The target is ribosomal RNA small subunit methyltransferase D, a bacterial enzyme that methylates 16S rRNA. Its site combines helices, strands and loops, with hydrophobic side chains among charged ones.

Target sequence: MPYYVRIIGGSLRGRRLRVVTEPPELRPIADRAREALFNILRRWEKERLFIDVFAGSGSVGIEALSRGAQQAVFIEKHPRLVRLLKDQLQQLGLAERATVLQADAYRWAQHWTPPKEPVTVFLGPPYADFVRRAVEMRQLIAELQAKLPPDSVLVVQTDSVYPPTELPDADHWEVRRYGRTQLCFWHKTNHAPF

The binder is a nanobody, which starts as: EVQLVESGGGLVQPGGSLRLSCAASGSIFIIDSGAWYRQAPGKGRELVAGIFSEDLTAYADSVKGRFTISRDNAKNTLYLQMNSLRPEDTAVYYCAFSIRARGSDPDQLYWGQGTLVTVSS

Numbering runs sequentially along each chain, without an antibody scheme. All structures and binding effects here are computed predictions, so none should be taken as an experimental result. Each design is compared with the baseline, the best design so far.

## Design 1

What does S33T+Y59S do? Predicted affinity is far lower. In CDR1, S33 hydrogen-bonds to target D159 and rests against V161, while Y59 in CDR2 only grazes the site. Threonine's extra methyl may crowd position 33, but there is no reliable complex to inspect.

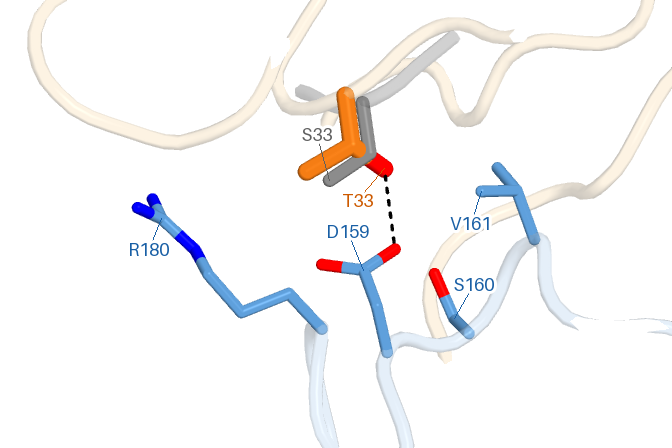
S33T is shown with the old side chain gray, the new one orange, and target D159, S160, V161 and R180 blue. Each close-up shows one of several predicted models, with close polar atoms joined by dashes; only those that persist from model to model count as bonds in the text.

## Design 2

How does D32E+Y59R fare? It ranks far lower. D32 in CDR1 brushes target R180, and binder Y59 lies near target V131 and R132. An arginine could repel R132, though the variant cannot be placed with confidence.

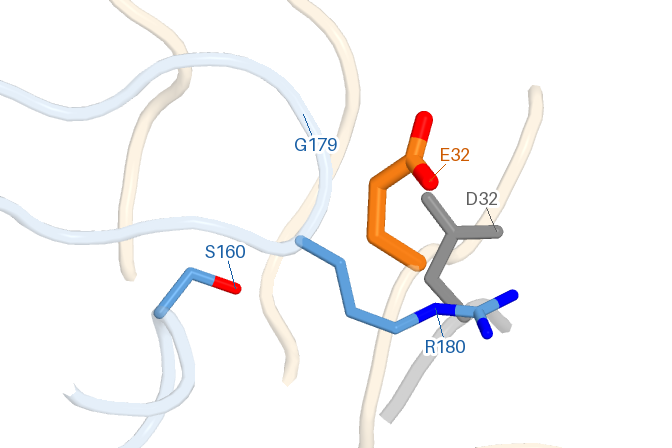
D32E appears beside target S160, G179 and R180.

## Design 3

What follows from E54D+Q108T? A much weaker binder is expected. E54 in CDR2 meets target P24 and forms a salt bridge with R27, whereas Q108 in CDR3 hardly reaches target R177. Aspartate might be too short for that arrangement, but the new pose is uncertain.

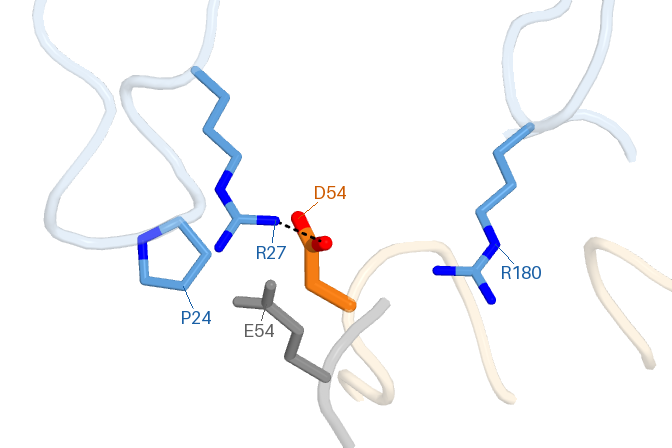
E54D is drawn with target P24, R27 and R180.

## Design 4

Where does E54I+S98G rank? Lower than the baseline. Isoleucine loses the contacts with target P24 and R27, and glycine in CDR3 removes the hydrogen bond to target S160. Binder T57 and A58 gain contacts with target R132, apparently too little compensation.

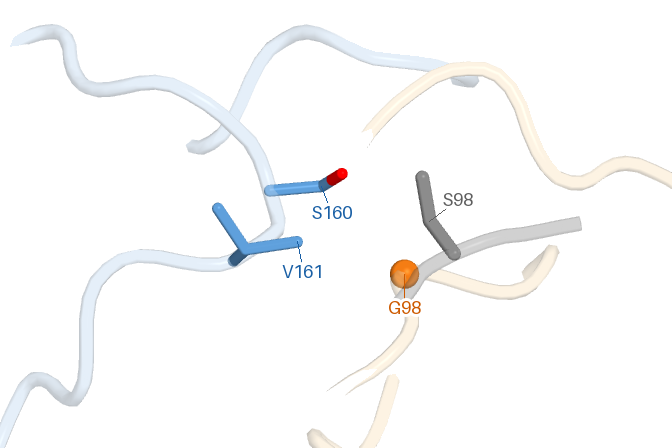
S98G is shown near target S160 and V161.

## Design 5

What happens with G34R+S53K? Predicted affinity is much lower. G34 in CDR1 lies near target V161, and S53 in CDR2 leans against target R180. No dependable pose emerges, but crowding at 34 and charge repulsion at 53 are both plausible.

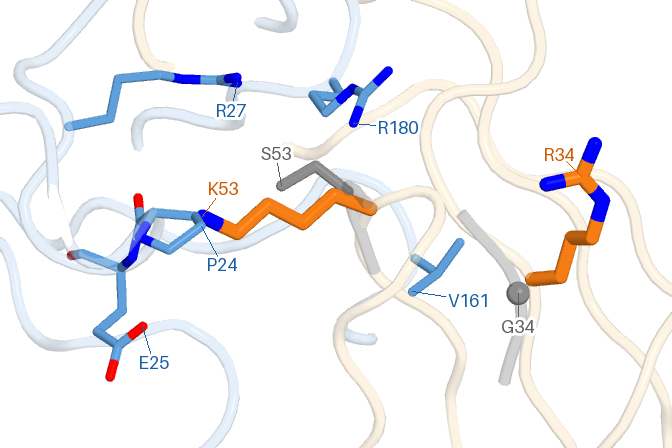
S53K and G34R are laid onto the earlier pose, near target R27, V161 and R180.

## Design 6

How does S33R+L109F compare? It ranks far lower. Both S33 and the CDR3 residue L109 contact target V161. Arginine could in principle pair with target D159, yet larger side chains may not fit here; the complex is too uncertain to tell.

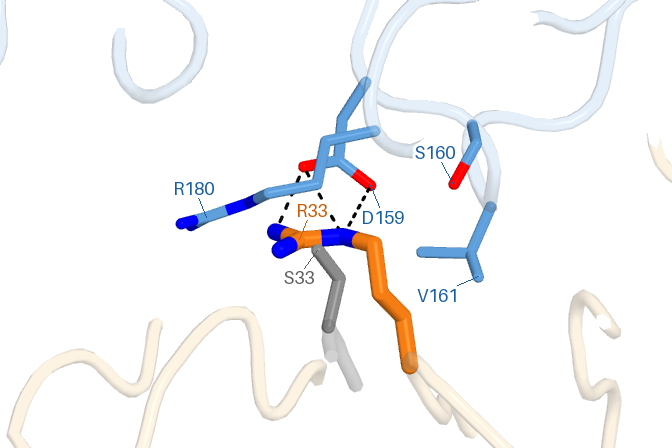
S33R appears with target D159, S160, V161 and R180.

## Design 7

What comes of D32E+F97V? Predicted affinity is higher, and this becomes the baseline. The longer E32 reaches target R180 to form a salt bridge, and binder R100 no longer sits close to that like charge. In CDR3, V97 only skims target V161, as phenylalanine did. The electrostatics offer a likely explanation, but neither mutation is isolated, and D32E also appears in the low-ranking design 2.

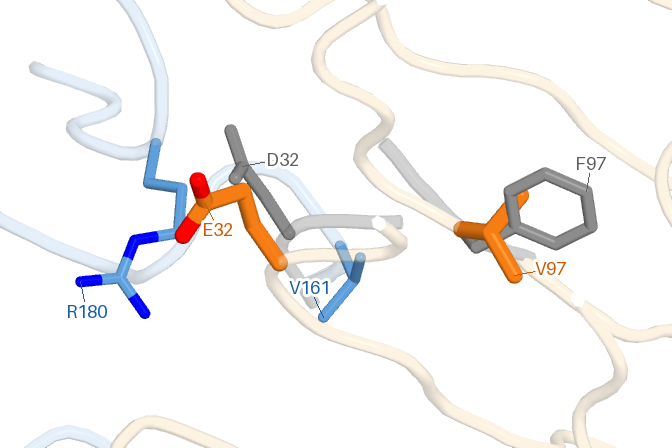
D32E and F97V are shown with target V161 and R180.

## Design 8

What does S53E+L56E+Y59D+D107S bring? It is expected to be a stronger binder, and all four mutations carry forward. E53 replaces a hydrogen bond to target R180 with salt bridges to both R27 and R180. That may outweigh placing E56, also in CDR2, near the like-charged target E25, which leucine had contacted. D59 remains peripheral, and S107 in CDR3 keeps aspartate's contacts with target G179 and the R180 backbone.

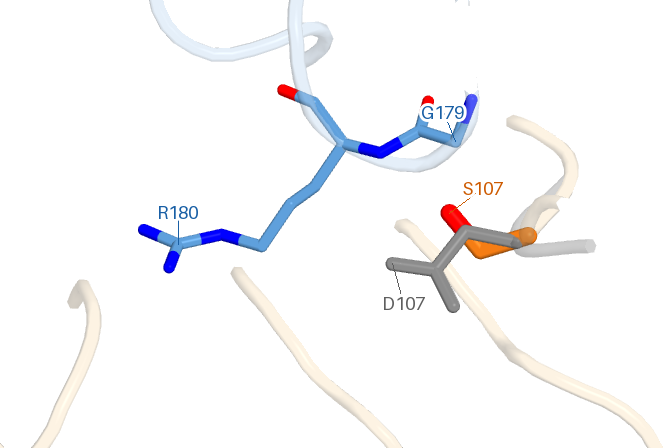
D107S is drawn beside target G179 and R180.

## Design 9

How does E54G+A96G turn out? It ranks higher and becomes the baseline. G54 gives up the salt bridge to target R27, while position 96 in CDR3 stays marginal. Binder L109 gains target S160 and R177, and framework W111 gains target V161, although framework Y37 loses its hold on target V161 and P163. The glycines may let the interface resettle, with binder E53 still pairing with R27.

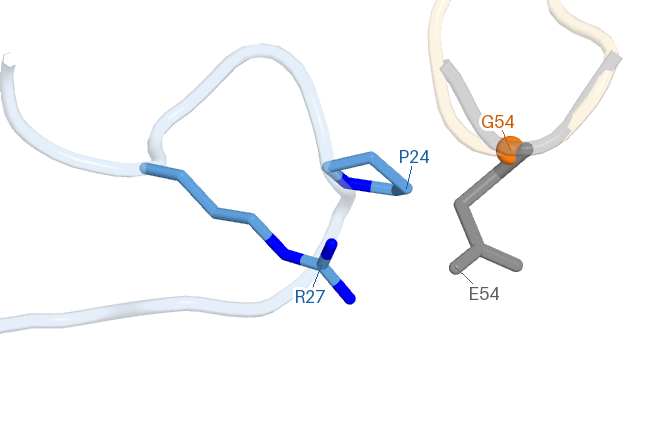
E54G is shown with target P24 and R27.

## Design 10

What is the effect of S33A+F52L+E53D+S98A? Predicted affinity is far lower. The alanines remove the hydroxyls that bond to target D159 and S160. Leucine replaces the CDR2 ring lying against target Y127, A128, V131 and D159, and aspartate shortens the acid serving R27 and R180. Any of these could matter, and no trustworthy pose is available.

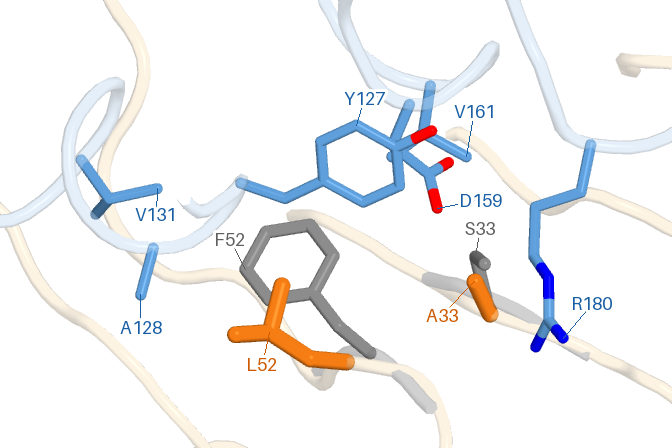
F52L and S33A are laid onto the earlier pose, near target Y127, V131, D159 and V161.

## Design 11

Where does G34V+F52M+E53Q+S107W stand? It ranks far lower. Neutral Q53 loses the salt bridges to target R27 and R180 and meets Y127 instead, while M52 loses touch with target D159. W107 adds contact with target Y178, and V34 stays marginal. Losing the charge is a plausible cause, though not an isolated one.

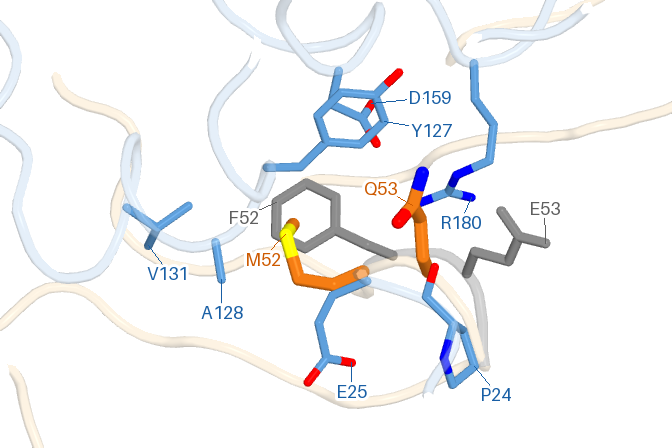
F52M and E53Q appear with target residues including Y127, V131, D159 and R180.

## Design 12

What about G34V+G50A+G54H+L109M? A weaker binder is expected. M109 keeps target V161 but loses S160 and R177, and binder E56 loses a salt bridge it makes in the baseline with target R132. H54 gains a hydrogen bond to target R27 and contact with P24, seemingly not enough. V34 and the CDR2 residue A50 scarcely meet the target.

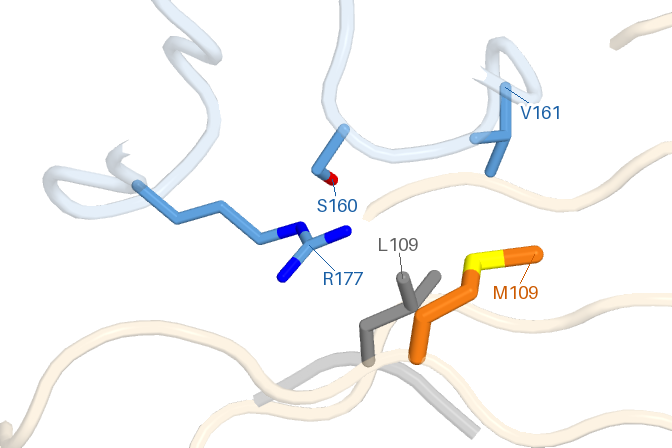
L109M is shown beside target S160, V161 and R177.

## Design 13

How does E32L+G34L+G54S+A58K perform? Its predicted affinity is much lower. A58 in CDR2 nestles against target A128, V131 and R132, where lysine could bring both crowding and repulsion. The design also replaces two glycines and the acid beside target R180. With the pose unreliable, the cause stays open.

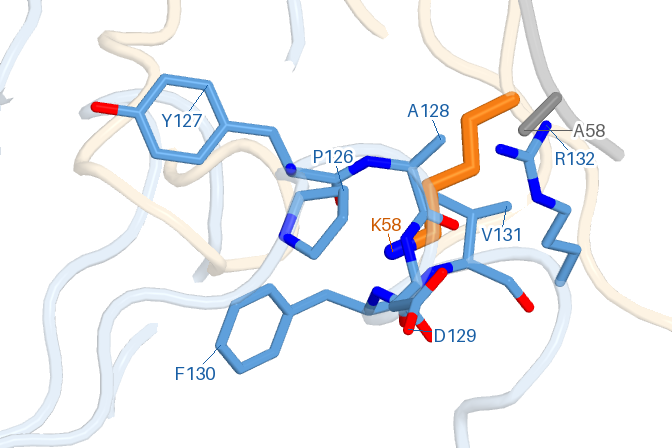
A58K is laid onto the earlier pose, near target A128, V131 and R132.

## Design 14

What results from E32D+D59Y+S98A+P106N? It ranks far lower. A98 still touches target S160 but loses the hydrogen bond, and binder F52, A58 and L109 each lose some packing. Yet D32 forms a salt bridge with target R180, and N106 in CDR3, replacing a peripheral proline, hydrogen-bonds to target R32 and G179. Y59 remains at the edge. These mixed changes do not readily explain so large a drop.

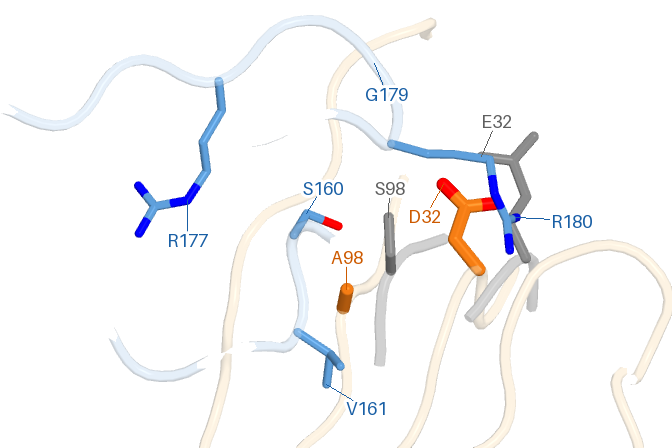
S98A and E32D are drawn with target S160, V161 and R180.

## Design 15

What does S98K+P106I change? It is expected to be a much weaker binder. K98 trades the hydrogen bond to target S160 for a salt bridge with D159 and a bond to the R180 backbone. I106 makes no consistent contact, and binder L109 loses target R177. Lysine may be costly to accommodate here despite its new partners.

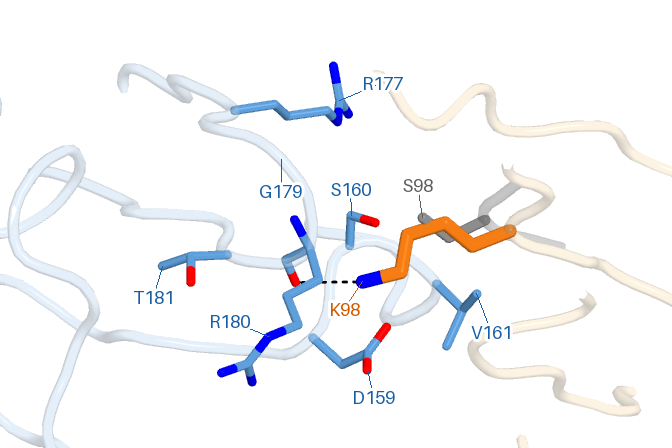
S98K appears with target residues including D159, S160, R177 and R180.

## Design 16

How does F52Y+L109G fare? Predicted affinity is lower. Y52 keeps most of phenylalanine's neighbors but loses target V131, and glycine gives up leucine's contacts with target S160, V161 and R177. Reduced packing at either position could be responsible.

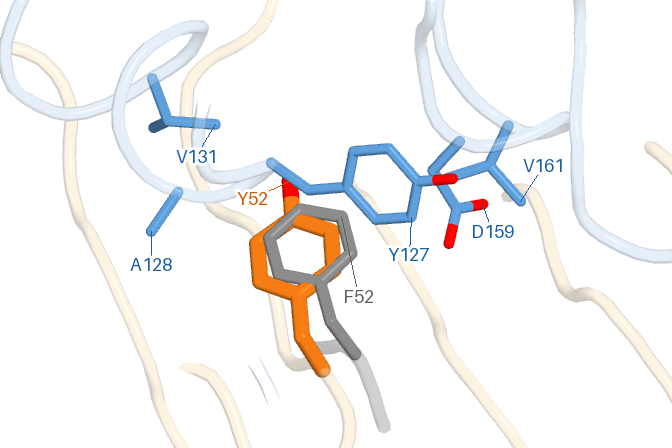
F52Y is shown with target Y127, A128, V131, D159 and V161.

## What the target wants

Design 9 is the best overall. It carries D32E+S53E+E54G+L56E+Y59D+A96G+F97V+D107S, ranks far higher than the start, and has a confidently predicted interface.

Its sequence is: EVQLVESGGGLVQPGGSLRLSCAASGSIFIIESGAWYRQAPGKGRELVAGIFEGDETADADSVKGRFTISRDNAKNTLYLQMNSLRPEDTAVYYCGVSIRARGSDPSQLYWGQGTLVTVSS

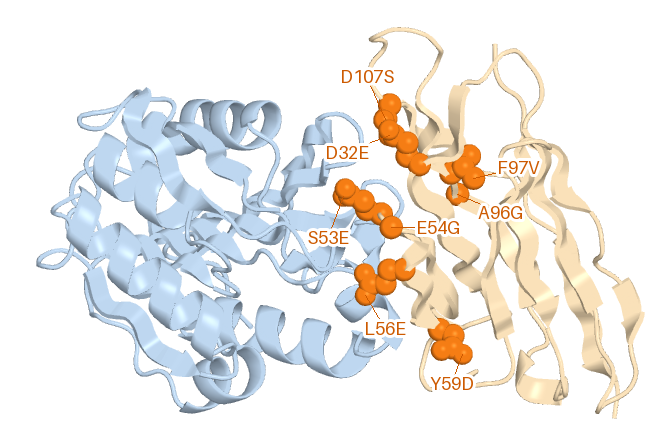
The final complex shows the target in pale blue and the binder in pale orange, with side chains that differ from the start as orange spheres.

The predictions favor hydrophobic packing in two areas: binder A35, L109 and W111 around target V161, and binder L47, F52 and A58 around target V131. Small hydroxyl side chains suit binder positions 33 and 98, which hydrogen-bond to target D159 and S160. Acids suit the target's arginines, with binder E53 between R27 and R180, E32 beside R180, and E56 paired with R132. With E53 present, position 54 can be glycine.

The predictions disfavor designs that add bulk or positive charge at binder positions 33, 34, 58 or 98, remove the serine hydroxyls at 33 or 98, neutralize E53, or replace F52 or L109. Extra hydrogen bonds or salt bridges do not guarantee a higher rank. Because every design combines mutations, these preferences for individual positions remain inferences.